Biochemist: The target is an outer membrane autotransporter from Conexibacter woesei, or possibly one domain of it: MVTASKFLTRNSRHAALALGTTGALCAGALAGSASAAISPDPYSASTDTGSLTLRSLFGTTNCAMSGVSVRLSGTGAGASGAISAARFGRCSGPVTAVNLGLAGSTIGVTIVGDAPASAMGTATFTNVLFVTYNVLGGTCLYQGALTGRVANGASAVTVAGTLSLYRQIGSNACASAESVTLTLSTGATISW

The starting minibinder has 63 residues: SLKELEEKYAKKMDEADKGYEKQKKLIESGEAPYDISAEGLYEFYKKVKKMLKEEFEKEKKEL

The predicted pose of the binder on its target:
């Protein structure tokens, strides 16, 4: 054991010399290895949470999000993945219930740092489809994309944007657009 | 035609009125499965009717 410890120390010294000679590699590796470090990578959960705010001519609605199924993987410059499920509970406002899209649809998630190790990045949620049910009997289908700024190392992401009505079923009480703010809280640490 | 436009919006107004009365009854009976207040429901309903009136007048001017 003592001899093995001395051998490991000698190997550590030899490895340190190799690390020293990779000083140029360390500089290049630091510049090129600031990949997105999602932790854990990949990240997968079905119990994430969030909040949804919808604003339209008809008023403001707030819904809690639970049971959010999130998959994220590191991409070198950030992270990418999808939201495939969510439950929306106890909406307060003109919209009384929300569902995520139609069966089989997912929200695409892309997070890209402004630069390697930068303080901030941009999150983009694509293929956002919401089915809303309002208190006056409107079933209103909205689509679009949401974007937001995200801090390096964050676990939560806030995105916003305008979703456009693309289909109305039932009552005429659908707003032509919803201004949306969505906060997703994950168990991941998202970095770049 | 104006008559067709008037009938279109009369139907839309009637649907809004009926929806309001249905939901008001659910709220008053405690059977509503959502959190909007009676006051919130009324304000939403008024805004829908205002929107329908404005849309009617806009389309009428385009005849």
């Amino acid at each position: 054991m003592v001899t093995a410890s001395k051998f490991l120390t000698r190997n550590s010294r030899h490895a340190a010399l190799a690390l020293g000679t990779t000083g140029a590699l360390c500089a290049g590796a630091l510049a090129g290895s600031a990949s997105a470090a999602i932790s854990p990578d990949p990240y997968s959960a079905s119990t994430d949470t969030g909040s949804l705010t919808l604003r339209s001519l008809f008023g403001t609605t707030n819904c809690a999000m639970s049971g959010v199924s999130v998959r994220l993987s590191g991409t070198g410059a950030g992270a990418s993945g999808a939201i495939s499920a969510a439950r929306f509970g106890r909406c307060s406002g003109p919209v009384t219930a929300v569902n995520l899209g139609l069966a089989g649809s997912t929200i695409g998630v892309t997070i890209v740092g402004d630069a390697p190790a930068s303080a901030m990045g941009t999150a983009t949620f694509t293929n956002v489809l919401f089915v809303t049910y309002n208190v006056l009997g409107g079933t209103c289908l909205y689509q679009g994309a949401l974007t937001g700024r995200v801090a390096n190392g964050a676990s939560a992401v806030t995105v916003a944007g305008t979703l456009s009505l693309y289909r109305q079923i039932g009552s005429n009480a659908c707003a032509s657009a919803e201004s949306v703010t969505l906060t997703l809280s994950t168990g991941a640490t998202i970095s770049w | 035609s104006l008559k067709e436009l008037e009938e279109k919006y009369a139907k839309k107004m009637d649907e809004a009125d009926k929806g309001y009365e249905k939901q008001k009854k659910l709220i008053e009976s405690g059977e509503a499965p959502y959190d909007i207040s009676a006051e919130g429901l009324y304000e939403f309903y008024k805004k829908v009717k205002k929107m329908l009136k404005e849309e009617f007048e806009k389309e009428k001017k385009e005849l």

Where is the site?

Structural biologist: Mostly on target loops: L57 and F58, R90 to P94, V135 and L136, and S171 to C174, plus strand residues T96, N134 and G137. All structures and outcomes here are computed, not measured.

Biochemist: How does predicted affinity change with Y34K in the binder's loop and M51D in helix 2?

Structural biologist: It falls. Charges replace two largely hydrophobic side chains, but neither this variant nor the start docks convincingly, so contacts cannot explain it.

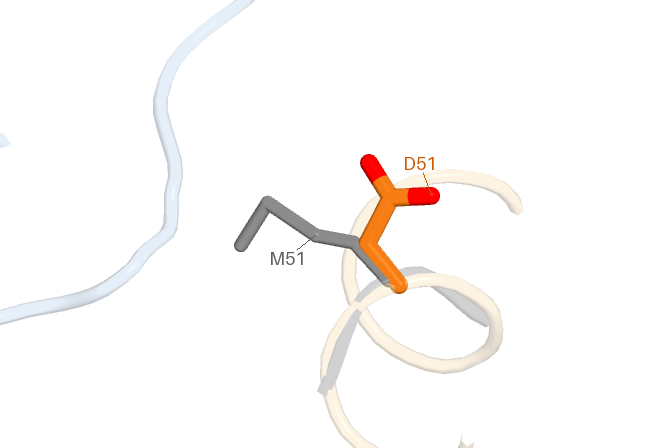
M51D, with the old binder overlaid on the new pose, old side chain gray and new orange; target residues, blue in close-ups, are too distant to appear. Throughout, dashed lines are the polar contacts of just the one model drawn; the text goes by what most predictions agree on, which may be fewer bonds.

Biochemist: What is the outcome of G19K in helix 1 with I36L in the loop?

Structural biologist: Greatly improved predicted binding, making this the parent sequence. A definite pose emerges: K19 lies against target L136 and S171, and L36 against target G93 and V135. Lysine offers reach and favors a helix more than glycine, while leucine may fit better than isoleucine. Either edit could be responsible.

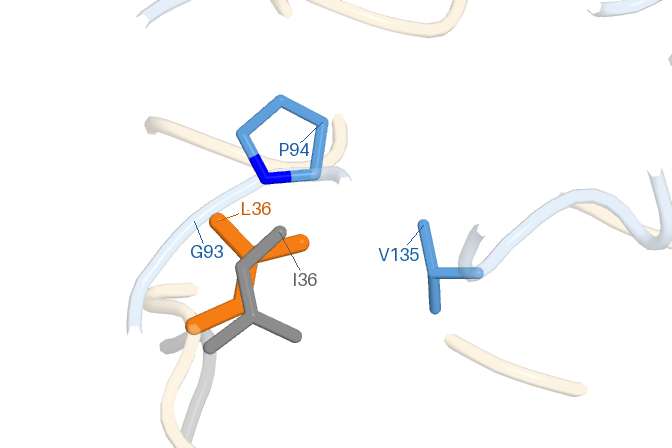
I36L with target G93, P94 and V135.

Biochemist: What do K19G and Q23H, both in helix 1, do to binding?

Structural biologist: They severely impair it in the prediction, and the pose becomes uncertain. Glycine removes the side chain that reaches target L136 and S171, while histidine replaces a glutamine touching target V135. This step cannot separate their effects.

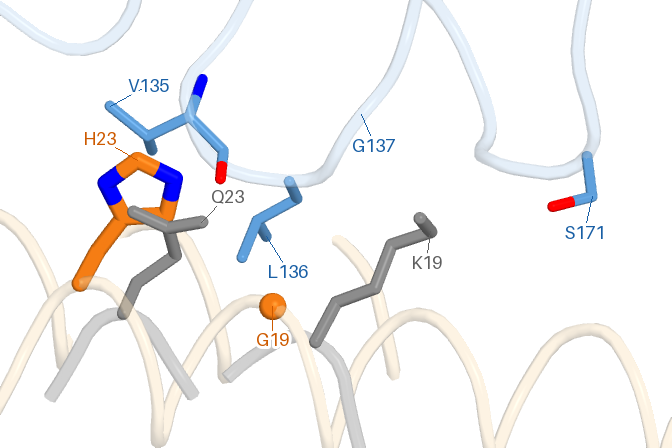
K19G and Q23H with target V135, L136, G137 and S171.

Biochemist: True or false: the D35N, F44N variant binds less tightly than the parent sequence.

Structural biologist: True, far less tightly as modelled, with no reliable placement. Loop residue D35 normally meets target S92 and forms a backbone hydrogen bond with target G93. F44, in helix 2, nestles among target F58, P94, N134, V135 and L136, a largely greasy patch that probably suits small, polar asparagine poorly.

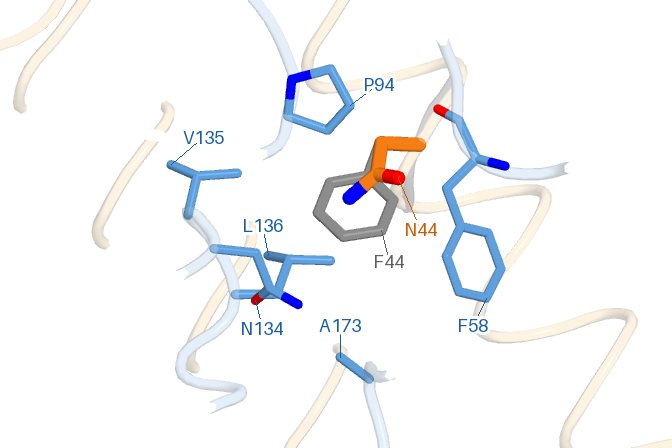
F44N overlaid on the earlier pose, with target F58, P94, V135 and L136.

Biochemist: True or false: the loop edits A32M and D35S change binding very little.

Structural biologist: False; predicted binding deteriorates sharply, leaving no clear pose. A32 only grazes target R90. Methionine might crowd that spot, or serine might unsettle the binder's loop beside target S92.

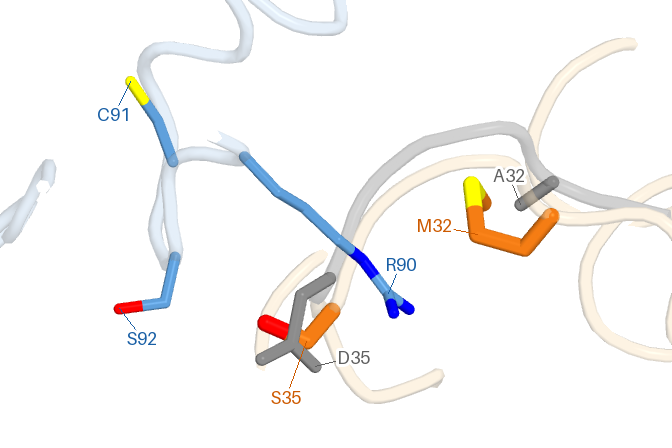
A32M and D35S with target R90, C91 and S92.

Biochemist: Do D35E and L41Y affect binding?

Structural biologist: They seem to: computed binding weakens greatly, and docking becomes unreliable. Glutamate keeps the charge but lengthens the side chain beside target S92. In helix 2, tyrosine may be too bulky where L41 rests on target V135.

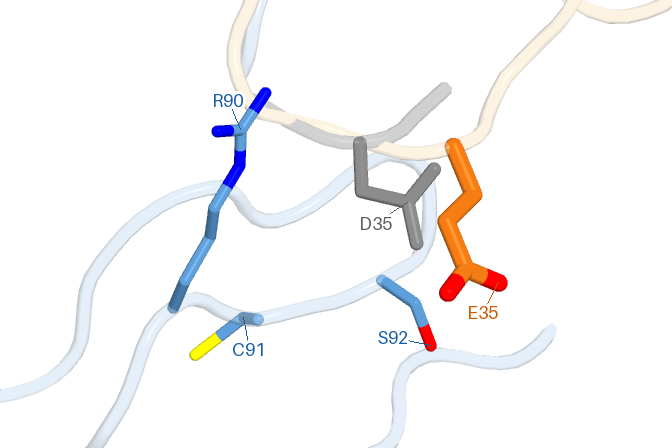
D35E overlaid on the earlier pose, with target R90, C91 and S92.

Biochemist: How does affinity respond to K47D and M51N in helix 2?

Structural biologist: Predicted affinity falls steeply, without a settled pose. Both original residues lean on target F58, and K47 hydrogen-bonds to target L57's backbone. Short polar replacements probably cover that ring poorly, and aspartate cannot donate the bond.

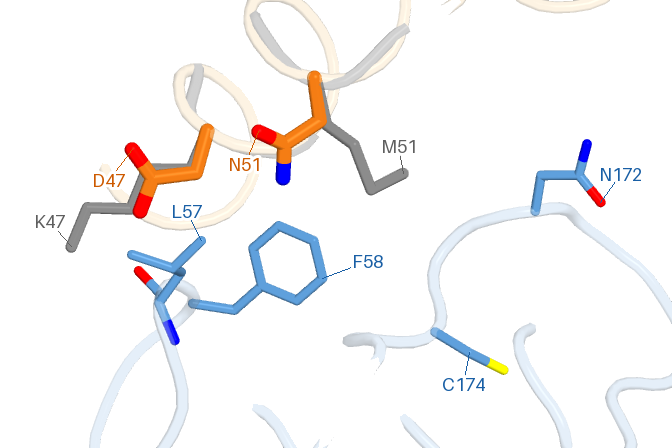
K47D and M51N overlaid on the earlier pose, with target L57, F58, N172 and C174.

Biochemist: Characterise the outcome of E15D in helix 1 with F44L.

Structural biologist: Heavily impaired predicted binding, and an uncertain pose. E15 merely brushes target S171, whereas F44 sits within the hydrophobic patch. That suggests leucine cannot replace the broad aromatic ring, though neither edit is isolated.

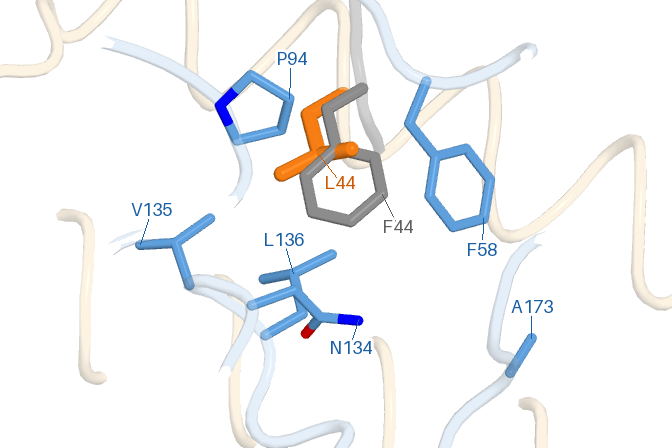
F44L with target F58, P94, V135 and L136.

Biochemist: What do F44Q and K47D do?

Structural biologist: They strongly impair modelled binding, and no dependable pose remains. Both put polar groups where a ring and lysine's hydrocarbon stem meet target F58, plausibly undoing that packing.

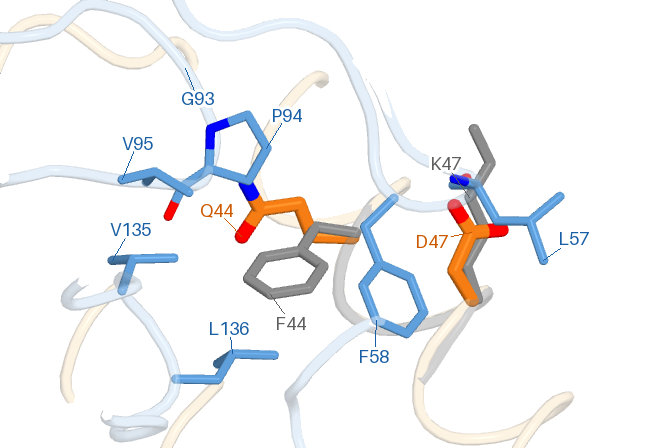
F44Q and K47D overlaid on the earlier pose, with target L57, F58, P94 and L136.

Biochemist: True or false: with P33D in the loop and K50E in helix 2, binding is less tight.

Structural biologist: False; it is predicted to be tighter, and this becomes the parent sequence. Position 33 skims target R90 before and after, while position 50 has no lasting contact. Binder F44 even loses target V135, and binder V48 loses target L136. Added negative charge might suit the target's R90, but the contacts don't explain the gain.

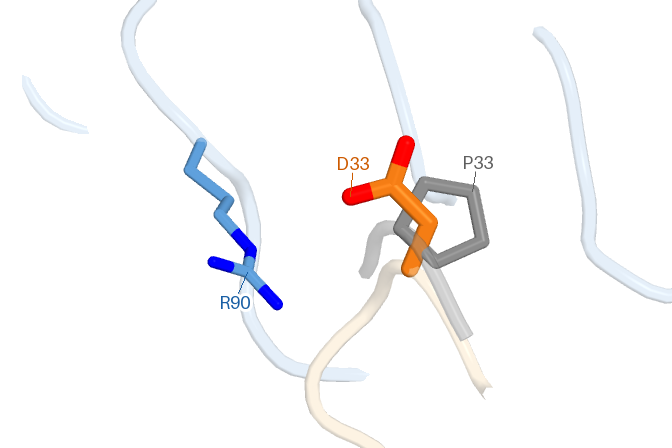
P33D with target R90.

Biochemist: True or false: D35S with K47R makes little difference.

Structural biologist: False; expected binding deteriorates greatly. S35 hydrogen-bonds to target C91's backbone, giving up target S92 and G93. R47 keeps target F58 but loses L57, so preserving charge need not preserve fit.

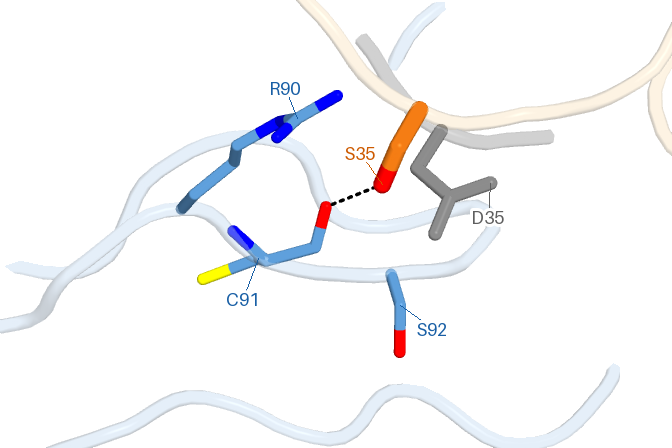
D35S with target R90, C91 and S92.

Biochemist: Does Q23I with D35S affect binding?

Structural biologist: Apparently: predicted binding is much weaker. I23 still touches target V135. S35 retains target S92 and hydrogen-bonds to the backbones of C91 and G93, but the backbone-to-backbone bond disappears. That geometry may matter, since even a new salt bridge from binder D33 to target R90 doesn't compensate.

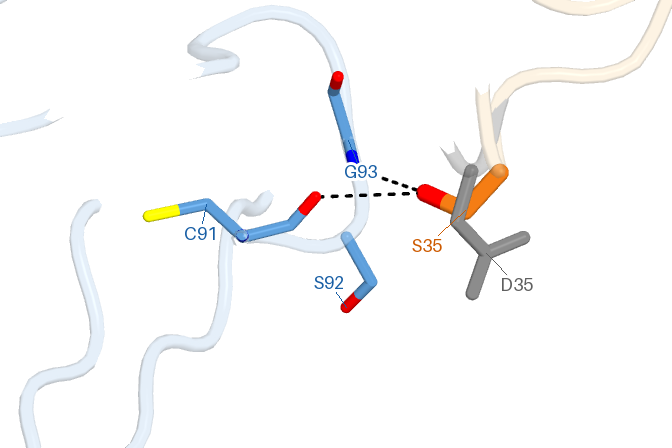
D35S with target C91, S92 and G93.

Biochemist: What happens to affinity with D35L and L36T?

Structural biologist: Predicted affinity falls. L35 lies against target R90 and S92, its backbone bond shifting from G93 to C91. T36 hydrogen-bonds to target G93 but loses leucine's contacts with target P94 and V135, perhaps a poor trade on a nonpolar surface.

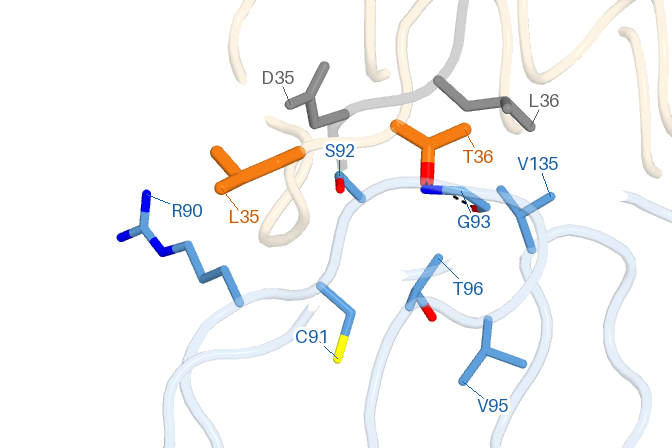
D35L and L36T with target R90, C91, S92, G93 and V135.

Biochemist: And the outcome of Y34F with L41S?

Structural biologist: Severely impaired binding in the model, with no trustworthy pose. Y34 rests on target T96 and V135, while L41 lightly touches target V135 and L136. Losing tyrosine's hydroxyl could matter, or serine could weaken the binder's own packing.

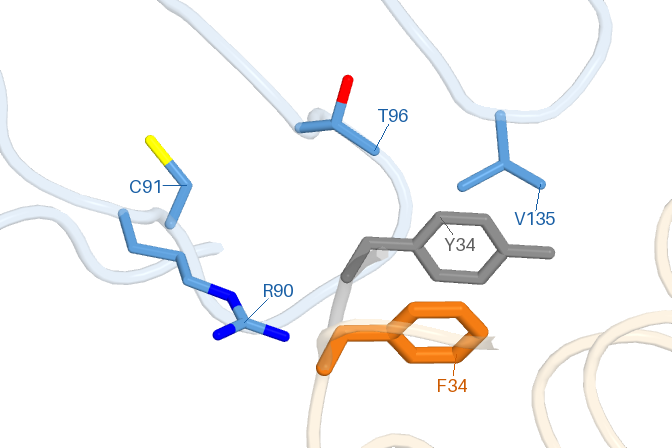
Y34F overlaid on the earlier pose, with target R90, C91, T96 and V135.

Biochemist: What do E50K and K61A in helix 2 do?

Structural biologist: They impair predicted binding. Neither position steadily touches the target, before or after, so direct contacts offer no explanation. The reversal hints that glutamate helps at 50, but K61A confounds that.

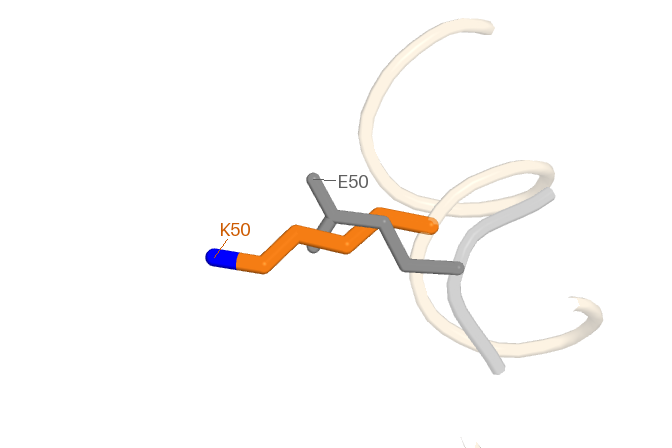
E50K, with no target residue near enough to draw.

Biochemist: True or false: the E15D, Q23H variant binds less tightly than the parent sequence.

Structural biologist: False; it is predicted to bind far more tightly, and both edits stay. D15 hydrogen-bonds to target S171, where E15 has no steady contact. H23 keeps the packing against target V135 and adds a hydrogen bond to its backbone. Binder K19 now bonds to target S171 and reaches G137, and binder V48 regains target L136. Both edits also appear in losing steps, which points toward K19G and F44L as the culprits there, although the parent sequence differs.

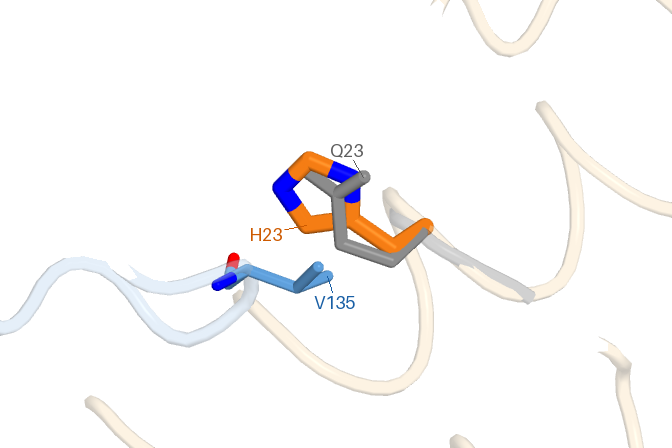
Q23H with target V135.

Biochemist: Which design is best overall?

Structural biologist: That one, predicted to bind far better than the start. It carries E15D, G19K, Q23H, P33D, I36L and K50E: SLKELEEKYAKKMDDADKKYEKHKKLIESGEADYDLSAEGLYEFYKKVKEMLKEEFEKEKKEL

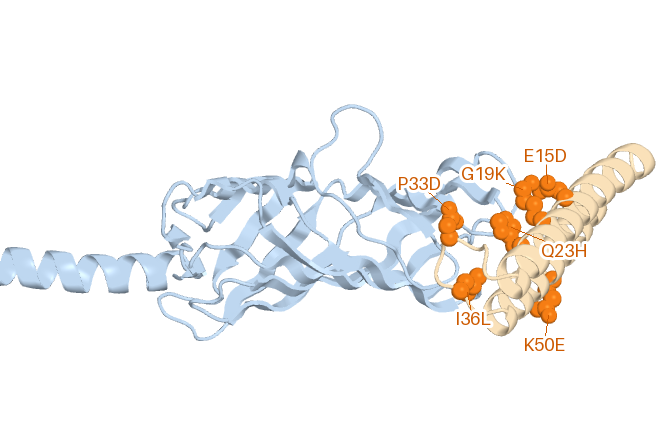
The final complex, with the target pale blue, the binder pale orange and side chains differing from the start as orange spheres.

Biochemist: So what does this target want from a binder?

Structural biologist: The predictions favor an aromatic F44 against target F58, P94 and L136, with binder V48, M51 and the long K47 also covering F58. In the binder's loop, they favor Y34 and L36 against target V135, and aspartate at 35, its backbone paired with target G93. Helix 1 supplies hydrogen-bonding side chains: K12 to target N172, D15 and K19 to target S171, and H23 to target V135.

They disfavor small or polar replacements at 44, short polar ones at 47 and 51, glycine at 19, and every replacement tried at 35 and 41. Because the edits come in pairs, each single-position preference remains an inference.